# Fitting a helical minibinder to a LysM protein

A binder for this site must cover greasy side chains while also satisfying nearby charges and exposed backbone groups, which give up water when buried. The target is a LysM peptidoglycan-binding domain-containing protein from Acinetobacter, and the binder is a 70-residue minibinder that meets it with two helices.

Target sequence: TLSQAVHNRTAKSSPKAVVAGKNTEKYTVKAGESLNAIASRAGISVRELAEMNALKANANLQRGQNIVIPKTVVEYKVKRGDTLIGLASKYGLETTLLAELNNLTPSTQLRIGDIIKVPNL

Starting binder: SEEERERRRRRLRRALRRARVMINIFIMLLKKAYKKKGSKKTEAKIAKYRRVYNKYKRQERELERKLRAL

Predicted complex (target, then binder):
């Protein structure tokens, strides 16, 4: 009770610690950016982005504030029978693009257990 | 009908999400290619990626317009 009252009285608008998870990354807010604009660019709803960051959907962002956003690409562990051609088709990419994303050639043979980058769809 | 409009709205949102992810992927590829700029092979790659990036930007704008119209 007293401890809570002291926290409330001394509470400056301190930014909460921002911790990027497995499929998210840190993003530093630019001047004049809204949560809605960032969410749109990241391909998710403003509600989803707000929830990821423990913010209200109408929160005002400050220049230099750190938030988490979804990664553009995520890691995929290669399974039996996977090929670059097959995975590219699954994600709607040309094989050459998936290979380039991974610093591979289109002819590269994937091995079970390899970690490759794929679109976060 | 309202139900048909909602189904179309959902399809357009999914397409828009995909277009935005693709835009972001081509930004990543362009940044990588610009770091190695200086060869004829790399310049051809940059030109290709810019064309595809521009295609997805146009698709994004069209999808936004269609969603706004619903």

All structures and effects described here are predictions from computation, untested by experiment. Each variant is built on, and compared with, the working design, meaning the best so far. Residues belong to the binder unless identified as the target's.

## 1. Leu29His and Lys32Arg

This pair is predicted to diminish binding greatly. In the first helix, Leu29 rests against target Glu100 and Leu101, whereas the more polar histidine reaches only Leu101. Lys32 hydrogen-bonds to the target's Glu100 backbone and Asn103; arginine loses these bonds and sits near the like-charged target Lys117. Either substitution could be responsible.

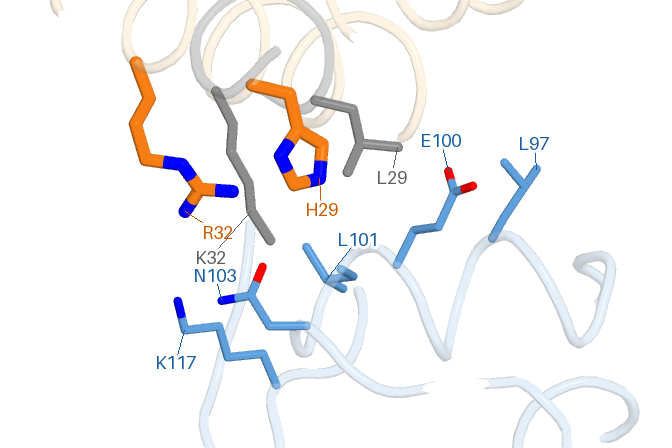
Leu29His and Lys32Arg, with old side chains in gray, new ones in orange, and target residues including Glu100, Leu101 and Lys117 in blue. Only one of the repeated predictions is pictured each time, with dashes for its possible hydrogen bonds; the text follows the consensus of the predictions, so the two can differ.

## 2. Lys32Trp

Lys32Trp underperforms in silico. The indole gives up lysine's hydrogen bonds and only grazes target Leu101 and Lys117. Farther along the helix, Arg17 and Arg20 also lose contacts, so the bulky ring may disturb how the helix sits.

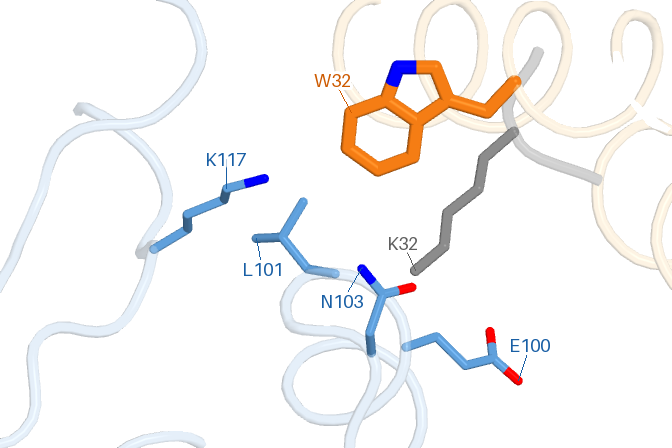
Lys32Trp beside target Glu100, Leu101, Asn103 and Lys117.

## 3. Lys45His and Tyr49Ile

These second-helix substitutions come out behind in the prediction. Histidine replaces the salt bridge from Lys45 to target Glu100 with a hydrogen bond. Tyr49 lies against target Leu97, which the shorter isoleucine scarcely reaches. Poorer coverage of that leucine is a plausible cause, though the two effects cannot be separated.

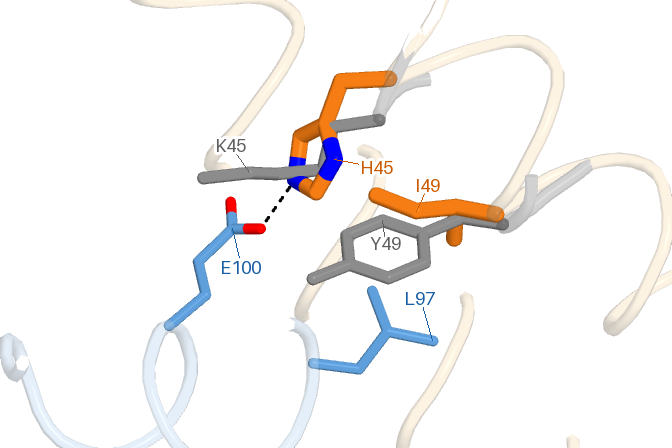
Lys45His and Tyr49Ile near target Leu97 and Glu100, with the old binder superimposed on the new pose.

## 4. Ile25Val

Ile25Val is predicted to be neutral. Although one carbon smaller, valine still nestles against target Thr72 and Pro119 from the middle of the first helix, which may explain the tolerance. Isoleucine stays in the working design.

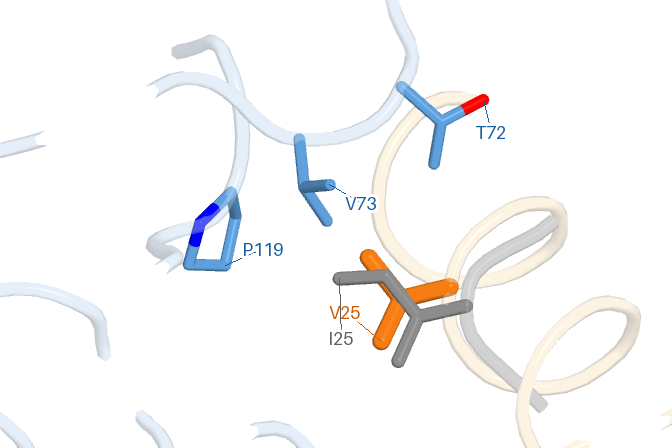
Ile25Val beside target Thr72, Val73 and Pro119.

## 5. Arg17Glu and Arg20Leu

The result is a large predicted loss. Arg17 donates hydrogen bonds to the target backbone at Gly43 and Asn120, and Arg20 does so at Ser40. Neither glutamate nor leucine has a side-chain donor for these carbonyls. Leucine keeps contact with target Gly43, but glutamate only brushes it and leaves target Leu121 altogether.

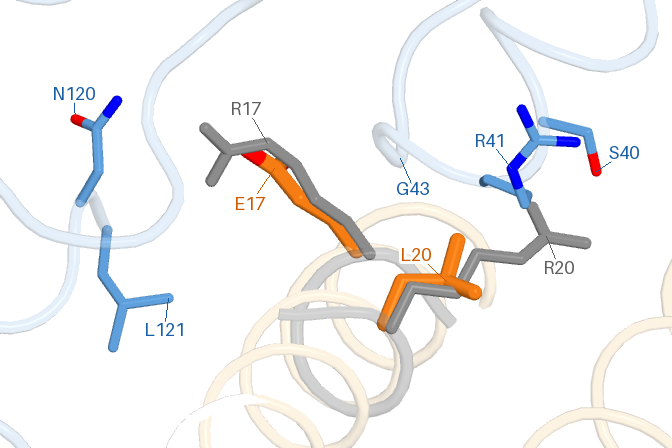
Arg17Glu and Arg20Leu near target Ser40, Gly43, Asn120 and Leu121.

## 6. Arg20Glu

Reversing this charge leaves predicted binding about the same. Glutamate still lies against target Gly43 but loses the bond to target Ser40, which therefore seems dispensable. This points toward Arg17Glu as the costlier substitution in variant 5, although neither member of that pair is tried alone.

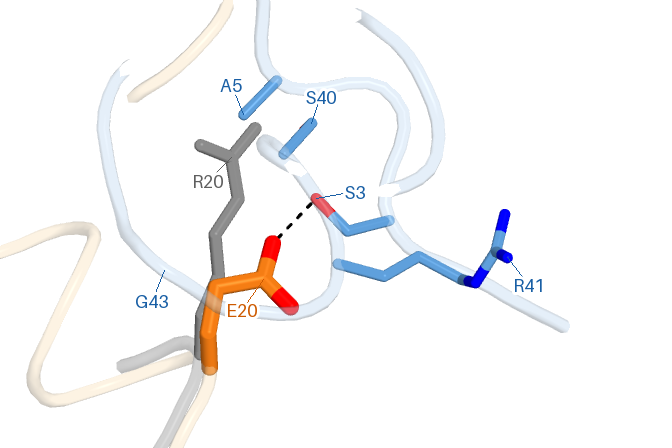
Arg20Glu beside target Ser40, Arg41 and Gly43.

## 7. Met22Val and Asn24Thr

This variant falls far behind in the prediction. Met22 extends to target Leu93, while valine makes only glancing contact. Threonine preserves Asn24's bond to the target Arg41 backbone and its contact with target Thr72. Lost hydrophobic reach may be the cause, but both new residues are also β-branched, which suits a helix poorly.

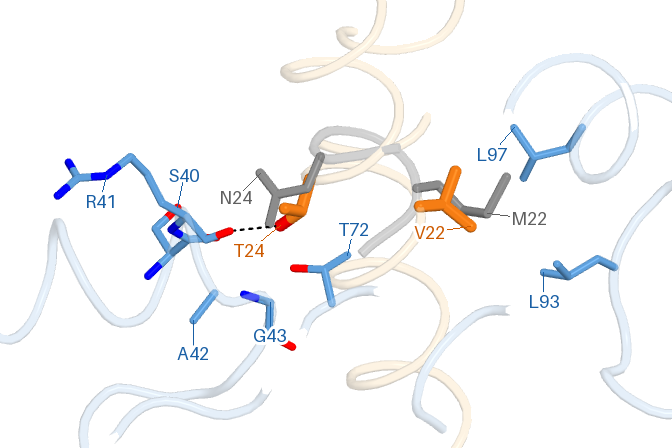
Met22Val and Asn24Thr near target Arg41, Thr72, Leu93 and Leu97.

## 8. Ile25Glu and Lys32Tyr

Together these are predicted to be neutral. Glutamate hydrogen-bonds to target Thr72 and lies against target Val73 and Leu101, while tyrosine finds no stable partner. The binder shifts, bringing Arg14 onto target Leu121 and giving Arg17 new backbone bonds. These gains may offset the losses, and the working design remains the starting sequence.

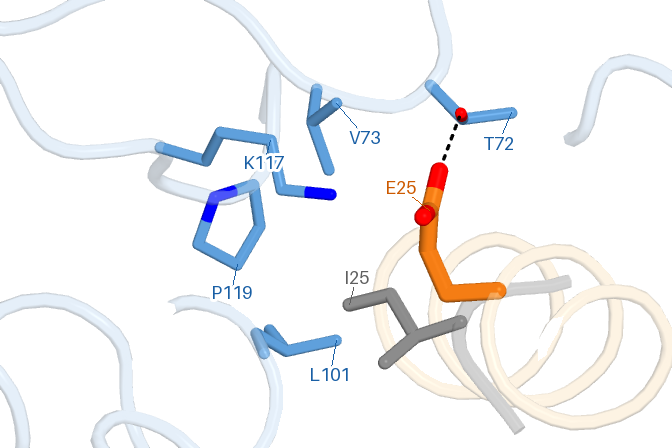
Ile25Glu among target Thr72, Val73, Leu101 and Pro119.

## 9. Phe26Met and Lys32Arg

This pair is predicted to boost binding, and both substitutions enter the working design. Flexible methionine takes over phenylalanine's contact with target Leu97. Arginine keeps lysine's bonds to the target's Glu100 backbone and Asn103, and its broad guanidinium also reaches the target Leu101 backbone. Neither substitution can be credited alone. The same arginine makes none of these bonds in variant 1, suggesting that its placement depends on its neighbors.

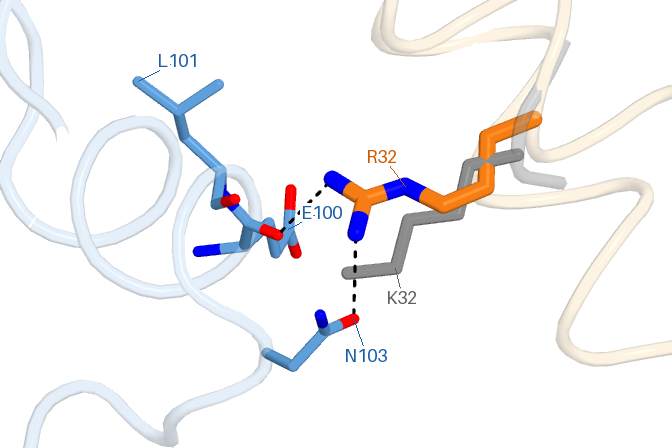
Lys32Arg beside target Glu100, Leu101 and Asn103.

## 10. Arg32Asp and Leu63Val

The prediction shows no appreciable change, so neither is kept. Short, acidic aspartate loses all of arginine's hydrogen bonds, while position 63, in the second helix, has no lasting target contact with either residue. The contacts do not explain this tolerance, and it cautions against attributing the previous gain to Arg32.

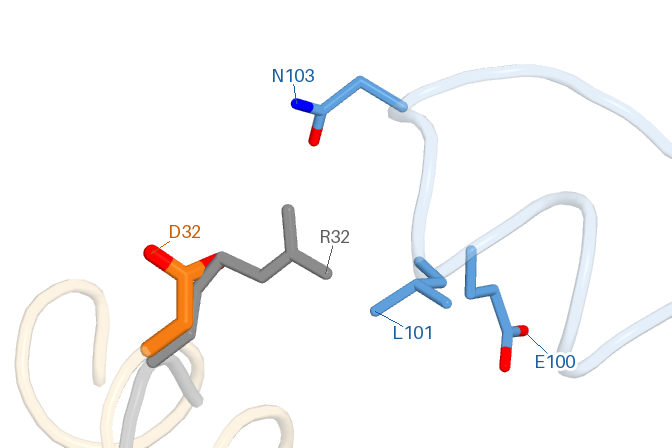
Arg32Asp beside target Glu100, Leu101 and Asn103.

## 11. Arg18His

Arg18His outperforms the working design in silico and is carried forward. Histidine retains the hydrogen bonds to the target backbone at Tyr91 and Gly92 and the contact with target Leu121, though it no longer presses against Gly92. Arg17 also regains contact with target Leu121. A compact ring may make the same bonds with less loss of flexibility than arginine's long chain.

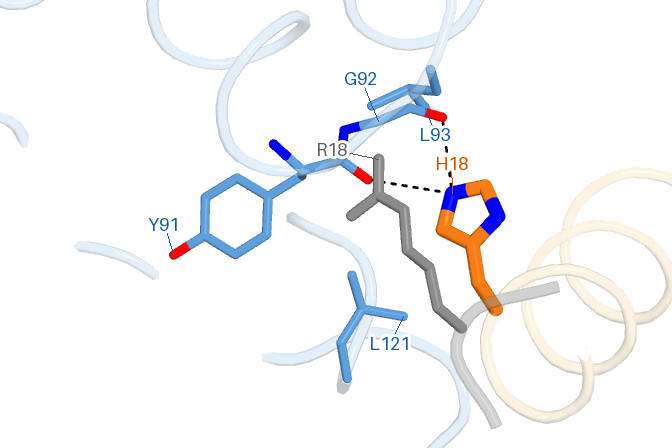
Arg18His among target Tyr91, Gly92, Leu93 and Leu121.

## 12. Ile27Ala

Trimming this first-helix side chain is predicted to be neutral. Ile27 touches target Ala5, which alanine no longer reaches, while Ile25 recovers contact with target Thr72. The Ala5 contact appears to contribute little, but isoleucine is retained.

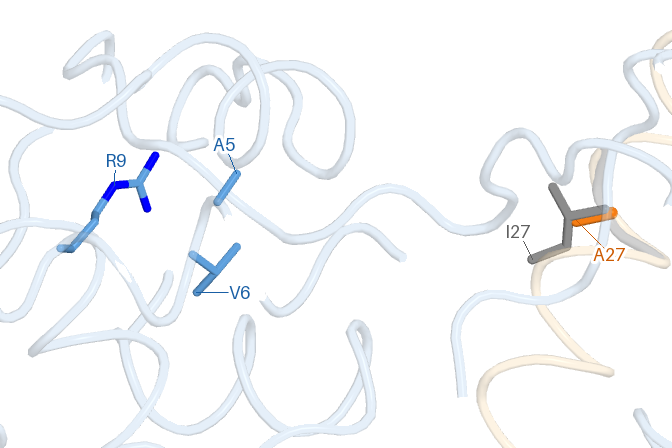
Ile27Ala near target Ala5, Val6 and Arg9.

## 13. Lys31His

Lys31His comes out level in the prediction and is not adopted. Histidine keeps lysine's contact with target Val6 and adds target Thr10. Extra contact with this N-terminal stretch seems to bring little benefit.

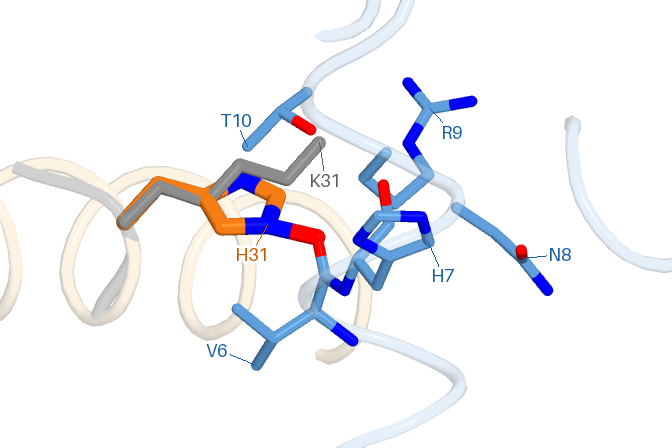
Lys31His beside target Val6, Arg9 and Thr10.

## 14. Tyr53Phe

Predicted binding is essentially unchanged by Tyr53Phe, and tyrosine stays. Neither ring makes steady contact with the target from this second-helix position, so removing the hydroxyl breaks no persistent bond across the interface.

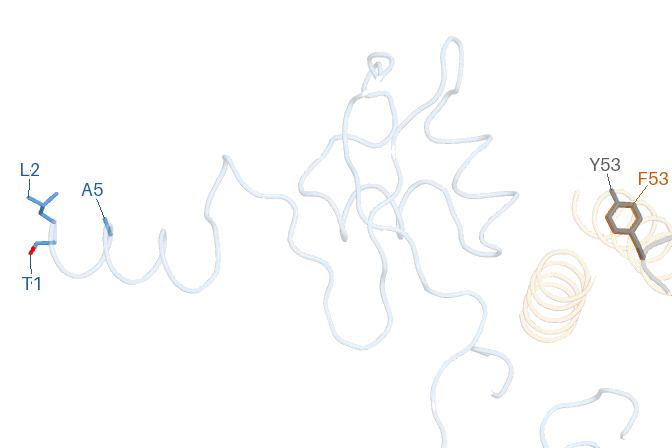
Tyr53Phe with target Thr1, Leu2 and Ala5.

## 15. Val21Arg

Val21Arg is predicted to be deleterious. Val21, in the first helix, fits against target Pro119 and Leu121. Arginine gains a bond to the target Asn120 backbone but leaves Pro119, while Arg17 and His18 lose contact with target Leu121, and His18 its bond to target Tyr91. A long, charged side chain probably crowds a spot suited to a small hydrophobic one.

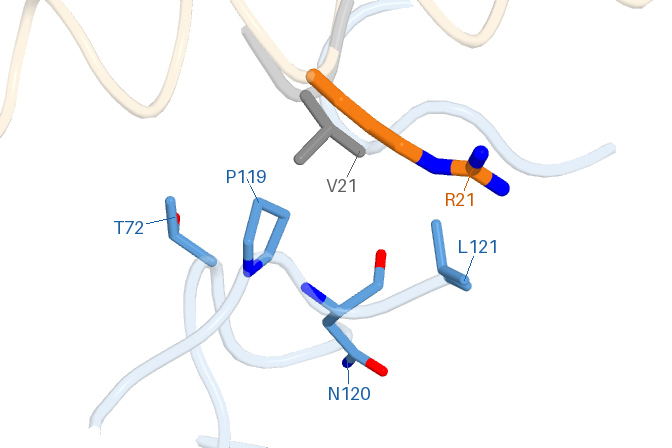
Val21Arg beside target Pro119, Asn120 and Leu121.

## 16. Gln59Arg

Gln59Arg gives neither a predicted gain nor a loss, and is not kept. Neither side chain engages the target from this part of the second helix, so the added charge has no evident partner there.

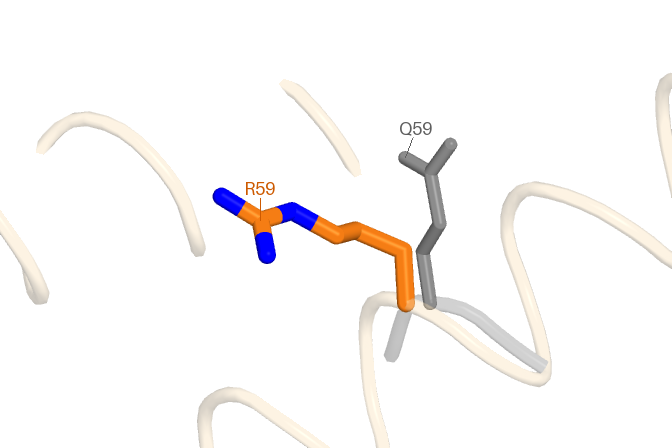
Gln59Arg, with no target residue close enough to be drawn.

## The final design and what the target favors

The best design is variant 11, which carries Arg18His, Phe26Met and Lys32Arg. It far outperforms the starting binder in silico, and its interface is predicted with confidence.

Final binder: SEEERERRRRRLRRALRHARVMINIMIMLLKRAYKKKGSKKTEAKIAKYRRVYNKYKRQERELERKLRAL

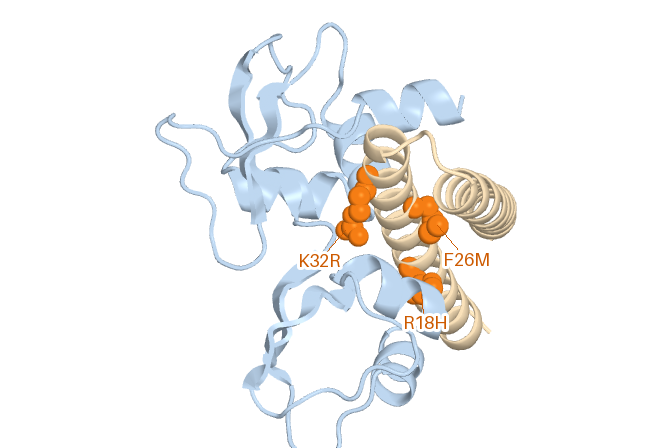
The final complex, with the target in pale blue, the binder in pale orange, and side chains that differ from the start as orange spheres.

The predictions favor a first helix that combines hydrophobic packing with hydrogen bonds to the target backbone. Position 21 suits a small nonpolar side chain against target Pro119 and Leu121. Methionines at 22 and 26 reach target Leu93 and Leu97, and Tyr49 adds cover for Leu97 from the second helix. Among the polar residues, histidine is preferred over arginine at 18, facing the target's Tyr91 and Gly92 backbone. Arg17 and Leu29 also appear worth keeping, although the evidence for them, as for Met22, Met26 and Tyr49, comes from paired substitutions.

Arginine at 32 can bond to the target's Glu100, Leu101 and Asn103, but does not appear essential. Positions 20, 25, 27, 31, 53, 59 and 63 each tolerate at least one alternative. The predictions argue against arginine at 21 and tryptophan at 32, and more tentatively against an acid at 17, histidine at 29, and shorter side chains at 22 and 49.